# A minibinder against a SiaC family protein

The starting design is a 94-residue minibinder that lays its beta strands against helices of its target, a SiaC family regulatory phosphoprotein domain-containing protein from Bacteroidota. Nothing here was measured in a lab: every structure and every outcome is a computed prediction.

Target sequence: MDNLLIEGTINTPKIDFNATTNLLKIWGRSIPEHPINFYKPIENWLDTYITTSPEEITLEIYLDYLNTHSTECMYILLKKLANYQSTLSKNVKVVWLYDEDDEDMESMGEDISDIVKLPIELKTL

Starting design: GYVLRIVILTFTLEDGSRLVLVRIDLYAKRGDRERKLARYRFLFYRAPGAENAADTGGYRLIMASAKSEDPDYRVTPESYARMEELARRIAAQQ

Predicted starting complex, target first:
């Protein structure tokens, strides 16, 4: 299946999902004007990718800001991975990267980890 | 004294269901200094069409955690119950 590359903008993160290496990266800032439109192709790619049954997935996330709708979309993506890991016993690793002094973003990573029940490695840049 | 810092995250899913996370941080405050004592998280779920339920707003608790953040502070069943009740009232308004 094809990789997914969406270049970042001032308001939307770069998406670099590599189906050959199983390394998925989300990097930047997420305040899209049309969050459903921005995230729907990413959700669809992930649904298709999971059907290929990858044995290992690594997702790296760095966001210096999330608006409310982006948080909802991020939950949806991470829940898909949590369900994939739990139902198919696959190895899913999520790394939540945040700036050293950004306690709000660190807390967001902890919040999401608890909600989706997926181990998330919280790591400073 | 004591201070609560509360964060509310809401998620409206495609089917019209909602999730509400209420995170409550408890601090000891003396002057300008604050020390975090505990963190509580409560996750609530509302099914599509349930928003007319009176006291609960249609929400039910589906996950909770409570953690001491200070070695000299202990989360008690009473403190947990008080934070859960506060979180329920907050979620019902969402």
């Amino acid at each position: 299946m094809d990789n997914l590359l969406i270049e970042g903008t001032i308001n939307t993160p770069k998406i670099d999902f590599n189906a050959t290496t199983n390394l998925l990266k989300i990097w930047g800032r997420s305040i899209p004007e049309h969050p459903i439109n921005f995230y729907k192709p990413i959700e669809n790619w992930l649904d298709t990718y999971i059907t290929t049954s990858p044995e290992e997935i690594t997702l790296e996330i760095y966001l210096d800001y999330l608006n409310t709708h982006s948080t909802e979309c991020m939950y949806i993506l991470l829940k898909k991975l949590a369900n994939y890991q739990s139902t198919l016993s696959k190895n899913v690793k999520v790394v939540w990267l945040y700036d050293e002094d950004d306690e709000d973003m660190e807390s967001m990573g902890e919040d999401i980890s608890d909600i989706v029940k997926l181990p998330i490695e919280l790591k400073t840049l | 004294g004591y201070v609560l810092r509360i964060v509310i995250l809401t998620f409206t899913l495609e089917d019209g269901s909602r999730l509400v996370l209420v995170r409550i941080d408890l601090y000891a405050k003396r002057g300008d200094r604050e020390r975090k004592l505990a963190r509580y998280r409560f996750l609530f779920y509302r099914a599509p069409g349930a928003e007319n339920a009176a006291d609960t707003g249609g929400y039910r608790l589906i996950m909770a955690s409570a953690k001491s953040e200070d070695p000299d502070y202990r989360v008690t069943p009473e403190s947990y119950a008080r934070m859960e009740e506060l979180a329920r009232r907050i979620a019902a308004q969402q």

On the binder's first strand, Leu9 rests against target Met108 and Asp111, and Phe11 sits among target Thr71, Glu72, Tyr75 and Ile115. Binder Leu13 and Leu19 also meet Tyr75, while binder Leu21, Leu43 and Met63 gather around Ile115. Binder Arg23, Arg39 and Arg41 face an acidic patch formed by target Glu110, Asp111 and Asp114.

Each variant makes one substitution in the template, meaning the best design so far, and is compared with it. The starting design is the first template, and only a variant that ranks higher replaces it.

## Away from the interface

Does Ser68Thr make this design a weaker binder of the target? No, predicted binding is about the same. Position 68 lies on the binder's fourth strand, where neither serine nor threonine keeps a lasting contact with the target. The added methyl group appears to have nothing to improve or disturb.

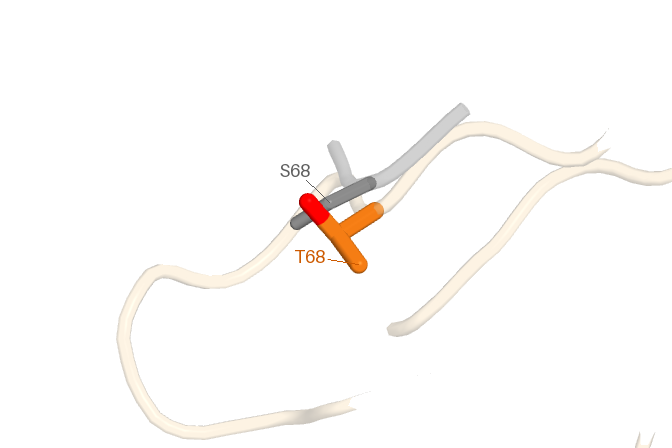
Ser68Thr has no target residue near enough to draw; close-ups show the old side chain in gray, the new one in orange and target residues in blue. Throughout, dashed lines are the polar contacts of just the one model drawn; the description keeps to bonds found in a majority of the models.

## The second strand, facing target Asp111 and Ile115

How should Arg23Asn rank against the template? Far below it in predicted binding. Binder Arg23 lies against target Asp111 and forms a salt bridge with it, whereas the asparagine variant cannot be placed reliably on the target. Asparagine is short and neutral, so it probably lacks both the reach and the charge to pair with this carboxylate.

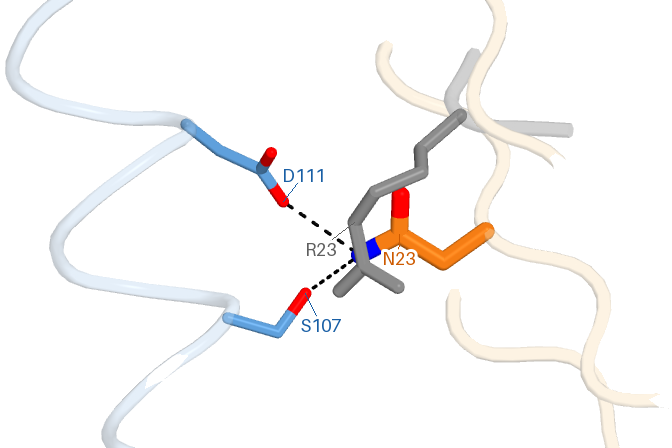
Arg23Asn, shown with target Ser107 and Asp111.

What verdict would you give Leu21Met? Neutral; computed binding is flat. Methionine touches target Asp111 and Ile115 just as leucine does, which suggests that a flexible hydrophobic side chain of similar size can do the same job. Elsewhere, binder Arg41 gains a hydrogen bond to the backbone of target Glu110, and binder Met63 loses contact with target Lys117.

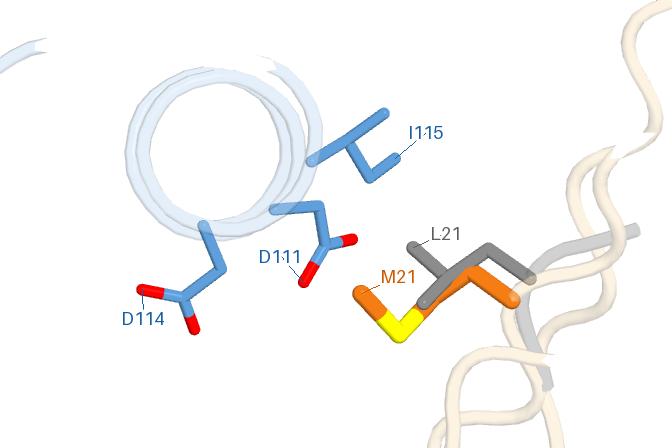
Leu21Met beside target Asp111, Asp114 and Ile115.

Is the Leu21Lys variant a weaker or stronger partner for the target? Much weaker, the prediction says. Leucine's contacts with target Asp111 and Ile115 give way to an uncertain binding arrangement. Lysine may look attractive next to an aspartate, but this position also covers a nonpolar isoleucine. Burying a charge there likely costs more than a salt bridge could repay.

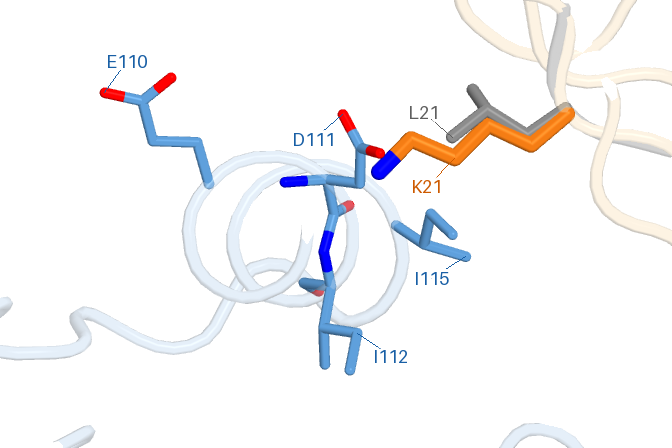
Leu21Lys laid onto the template's pose, with target Glu110, Asp111, Ile112 and Ile115.

Does Leu21Pro strengthen the binder's hold? No, modelled binding gets far weaker, and no dependable complex emerges. Proline has no backbone amide hydrogen and fits poorly within a beta strand. It may therefore distort the second strand as well as remove the leucine that covers target Asp111 and Ile115.

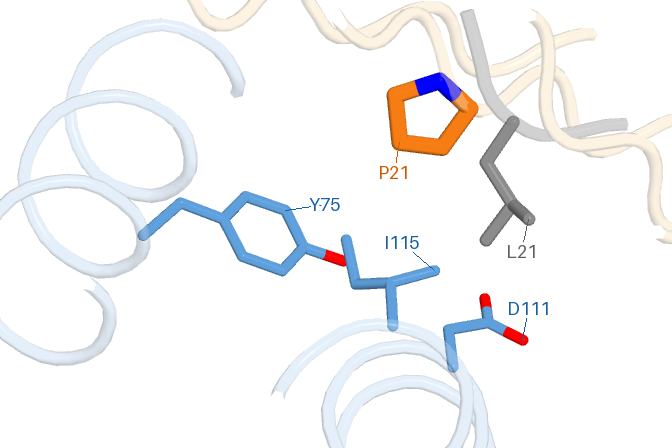
Leu21Pro with target Tyr75, Asp111 and Ile115.

## Around target Ser107, Met108 and Asp111

Does Leu9Ser make the design a weaker binder? Yes, it is predicted to be weaker. Binder Leu9 packs against target Met108 and Asp111, and with serine the binder's placement becomes uncertain. A small polar side chain presumably cannot supply the nonpolar surface that suits a neighbouring methionine.

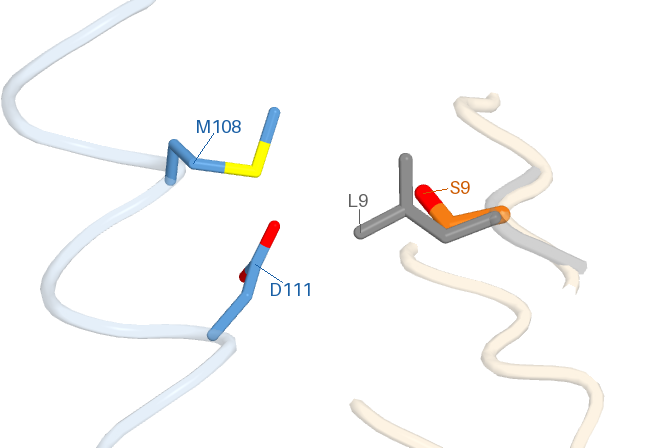
Leu9Ser superimposed on the template's pose, with target Met108 and Asp111.

Where should Arg39Leu rank against the template? Below it in computed binding. From the third strand, binder Arg39 makes a hydrogen bond to target Ser107 and a salt bridge with target Glu110. Leucine can form neither and finds no stable contact of its own. A purely hydrophobic side chain seems a poor match for this polar part of the interface.

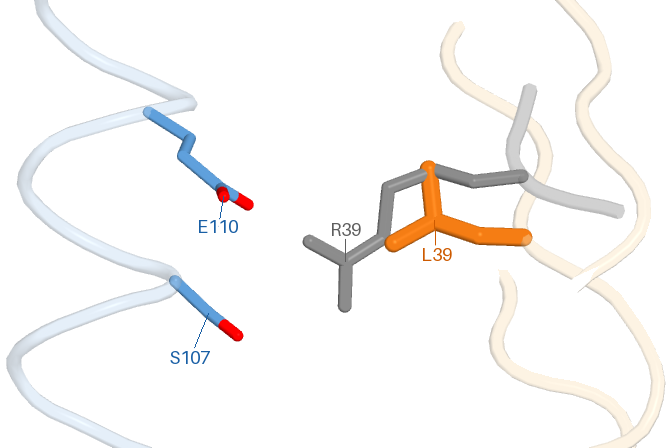
Arg39Leu near target Ser107 and Glu110.

What is the verdict on Arg23Gln? Strongly unfavourable; predicted binding drops a long way. The template's packing and salt bridge between binder Arg23 and target Asp111 give way to a complex with no well-defined arrangement. Glutamine is longer than asparagine, yet both fare badly, which suggests that hydrogen-bonding ability cannot stand in for arginine's charge and full length.

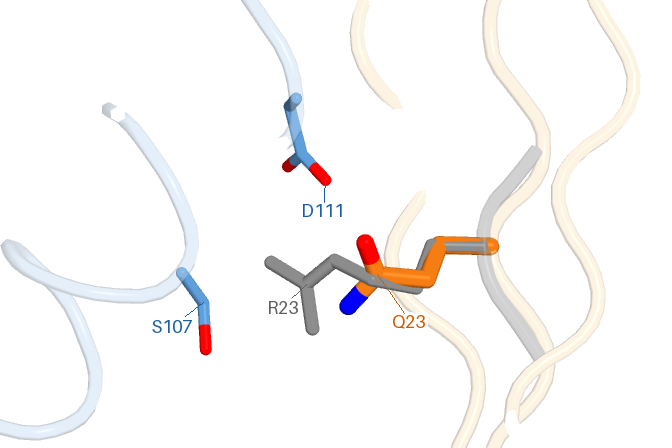
Arg23Gln laid onto the template's pose, with target Ser107 and Asp111.

## The first and third strands

Is the Phe11His variant a weaker or stronger partner? Far weaker, as modelled. Binder Phe11 touches target Thr71, Glu72 and Tyr75 along with Ile115, joining two stretches of the target's surface. With histidine, the binder has no convincing position on the target. Histidine keeps a ring, but a smaller and more polar one, probably ill suited to lying against tyrosine and isoleucine.

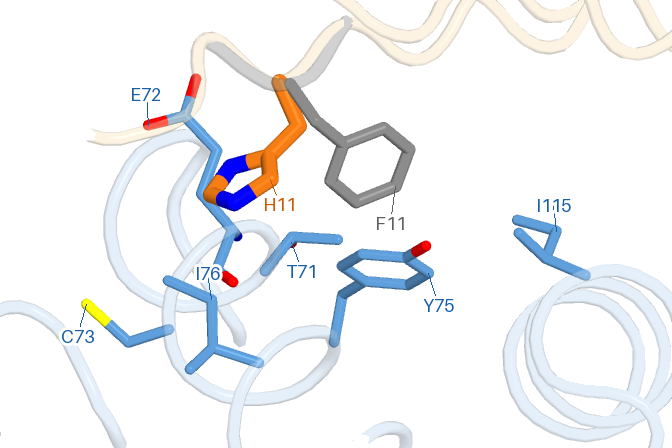
Phe11His superimposed on the template's pose, with target residues including Thr71, Glu72, Tyr75 and Ile115.

Does Arg39Thr strengthen how the binder holds the target? No, predicted binding stays roughly where it was. Like leucine, threonine gives up the contacts with target Ser107 and Glu110, so their loss alone cannot explain the leucine result. Here binder Arg41 picks up a hydrogen bond to the backbone of Ser107, while binder Met63 leaves target Lys117. The new bond may compensate, or threonine's polarity and liking for beta strands may suit the site.

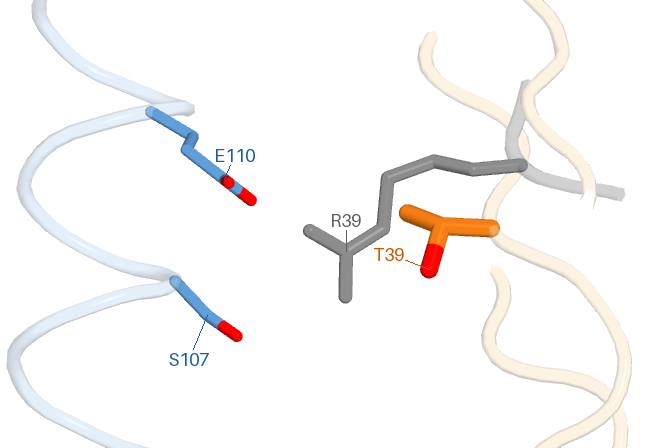
Arg39Thr near target Ser107 and Glu110.

Does Thr10Tyr weaken the binder? No, computed binding is essentially unchanged. Threonine at this first-strand position only grazes target Thr68 and Glu72, and the much larger tyrosine does no more. The backbone hydrogen bond from binder Thr12 to target Glu72 disappears, as does the contact of binder Met63 with target Lys117, at no evident cost.

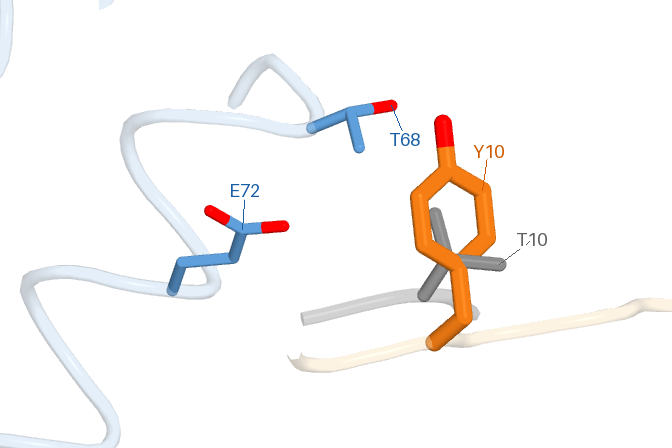
Thr10Tyr beside target Thr68 and Glu72.

How should Phe11Trp be ranked against the template? Below it, by prediction. Tryptophan meets the same target residues as phenylalanine: Thr71, Glu72, Tyr75 and Ile115. Binder Met63 loses target Lys117, but that also happens in neutral variants, so the contacts do not explain the decline. The larger ring may simply fit less comfortably.

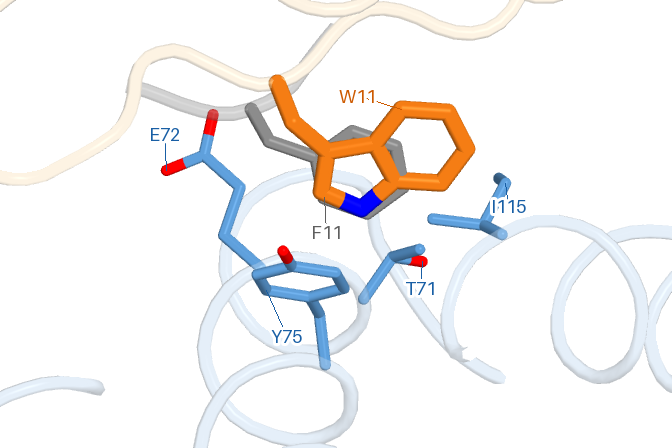
Phe11Trp among target Thr71, Glu72, Tyr75 and Ile115.

What verdict does Thr10Gly earn? Neutral; modelled binding holds level. Threonine brushes target Thr68 and Glu72, and glycine brushes only Glu72. Binder Thr12 again loses its backbone hydrogen bond, and binder Met63 its contact with target Lys117. Since both a large ring and no side chain at all are tolerated, position 10 appears to contribute little to the interface.

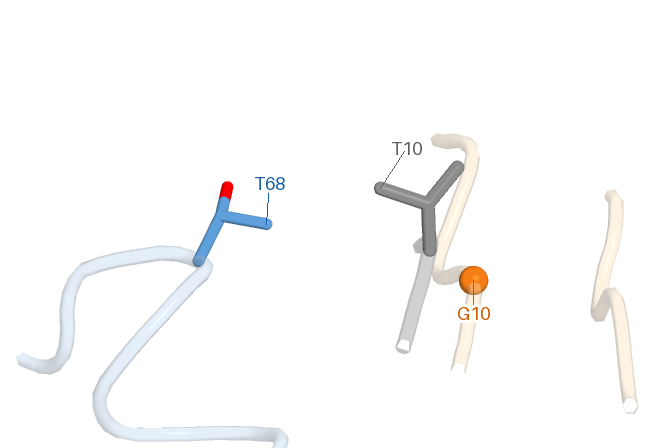
Thr10Gly with target Thr68.

Is the Arg41Ala variant a weaker or stronger partner? It is expected to be much weaker. Binder Arg41 reaches from the third strand across target Glu110, Asp111 and Asp114, packing against them and forming salt bridges. The alanine variant has no reliable docking position, probably because a methyl group leaves this cluster of negative charges without its central partner.

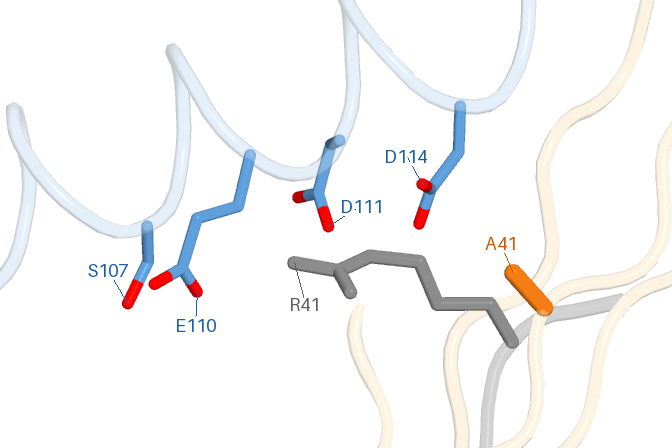
Arg41Ala with target Ser107, Glu110, Asp111 and Asp114.

Does Leu9Lys tighten the binder's hold? No, predicted binding becomes far weaker. Where leucine rests on target Met108 and Asp111, lysine leaves the complex poorly defined. Together with the serine result, this suggests that position 9 needs nonpolar packing, and that a charge beside Met108 is unwelcome even with acidic residues close by.

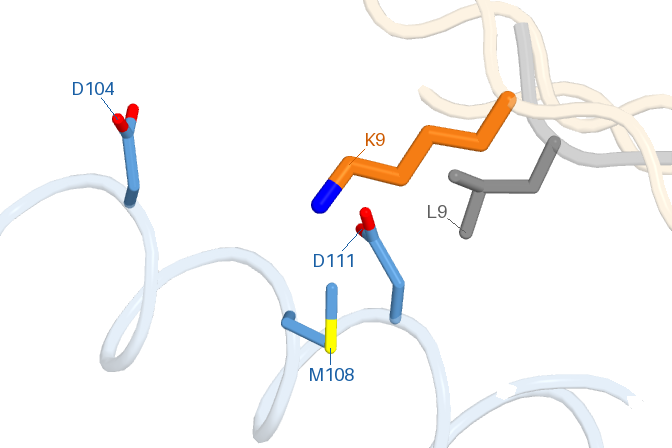
Leu9Lys with target Asp104, Met108 and Asp111.

## Target Ile115 and the neighbouring acidic patch

Does Leu21Phe make the design a weaker binder? No, it is predicted to be a much stronger one, and it becomes the template. Phenylalanine contacts target Asp111 and Ile115, as leucine does. Binder Arg41 trades its packing and salt bridge with target Glu110 for a hydrogen bond to that residue's backbone, and binder Met63 loses target Lys117. These shifts do not obviously account for so large a gain. A plausible reading is that the broad, rigid ring fills the space over Ile115 more fully than leucine or methionine can.

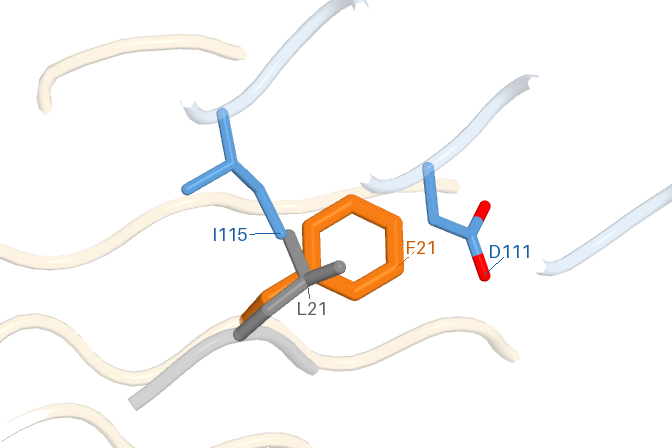
Leu21Phe with target Asp111 and Ile115.

How should Arg41Lys rank against the template, which now carries Phe21? Above it in predicted binding, so Lys41 is carried forward too. In the Phe21 design, arginine forms salt bridges with target Asp111 and Asp114, packs against Asp114 and hydrogen bonds to the backbone of Glu110. Lysine gives up that packing and hydrogen bond, keeps the salt bridges and adds one with Glu110. Its compact charged tip may settle more easily among the carboxylates, although this is tested only with Phe21 present.

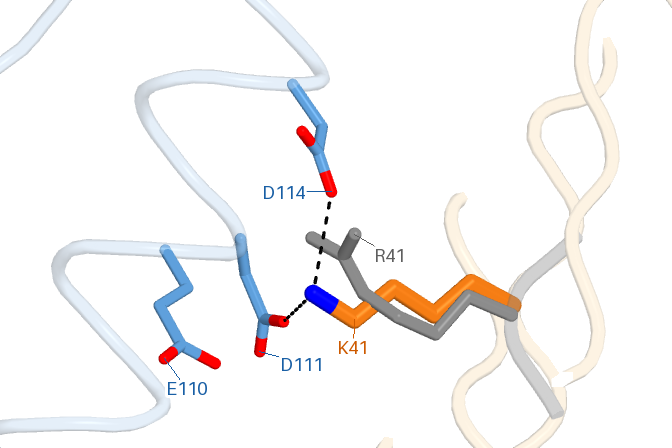
Arg41Lys with target Glu110, Asp111 and Asp114.

What verdict would you give Lys41Gly? Strongly unfavourable; computed binding falls sharply, and the template keeps its lysine. Glycine makes no lasting contact where lysine pairs with target Glu110, Asp111 and Asp114. Binder Arg39 gains salt bridges with Asp111 and Asp114 while losing its hydrogen bond to target Ser107, and binder Lys67 pairs with Glu110. As with alanine, removing the charged side chain is costly, and charges supplied from other positions apparently cannot make up for it.

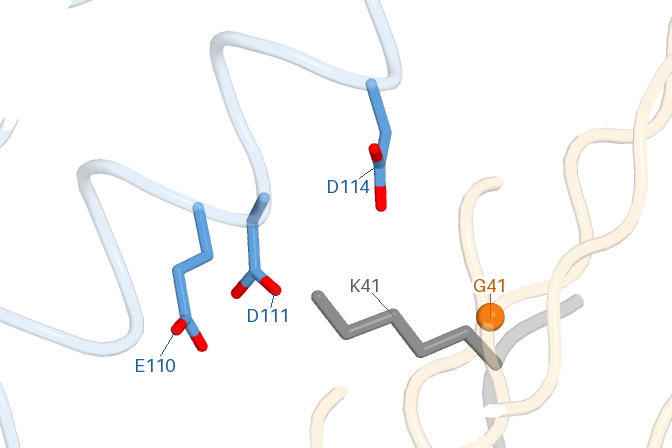
Lys41Gly with target Glu110, Asp111 and Asp114.

## The whole interface

The best design overall is Leu21Phe/Arg41Lys. It ranks far above the starting design in predicted binding, and its interface is modelled with confidence.

Final design: GYVLRIVILTFTLEDGSRLVFVRIDLYAKRGDRERKLARYKFLFYRAPGAENAADTGGYRLIMASAKSEDPDYRVTPESYARMEELARRIAAQQ

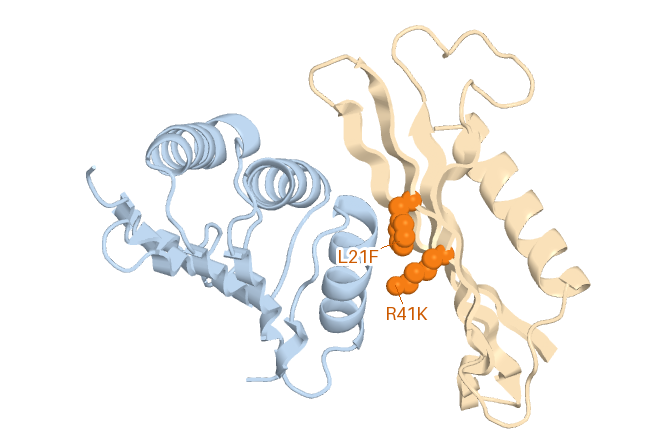
The whole final complex, with the target in pale blue, the binder in pale orange and the Leu21Phe/Arg41Lys side chains as orange spheres.

The predictions favour a binder that covers target Tyr75, Met108 and Ile115 with well-fitted hydrophobic side chains. At binder position 21, phenylalanine ranks well ahead of leucine and methionine. At position 11, it beats both the larger tryptophan and the more polar histidine, and at position 9 leucine is the best of those tried. Binder Leu13, Leu19, Leu43 and Met63 add packing, though no variant tests them.

Against target Glu110, Asp111 and Asp114, the predictions favour long, positively charged side chains in particular places: arginine at binder position 23, and lysine ahead of arginine at position 41 when Phe21 is present. Binder position 39 accepts arginine or threonine but does less well with leucine, while positions 10 and 68 tolerate the substitutions tried.

The changes to avoid, by these predictions, are polar or charged residues at binder positions 9, 11 and 21, proline at 21, and shorter, neutral residues at 23 or 41. Although this face of the target is acidic, positive charge appears to help only where it can reach the carboxylates without displacing hydrophobic packing.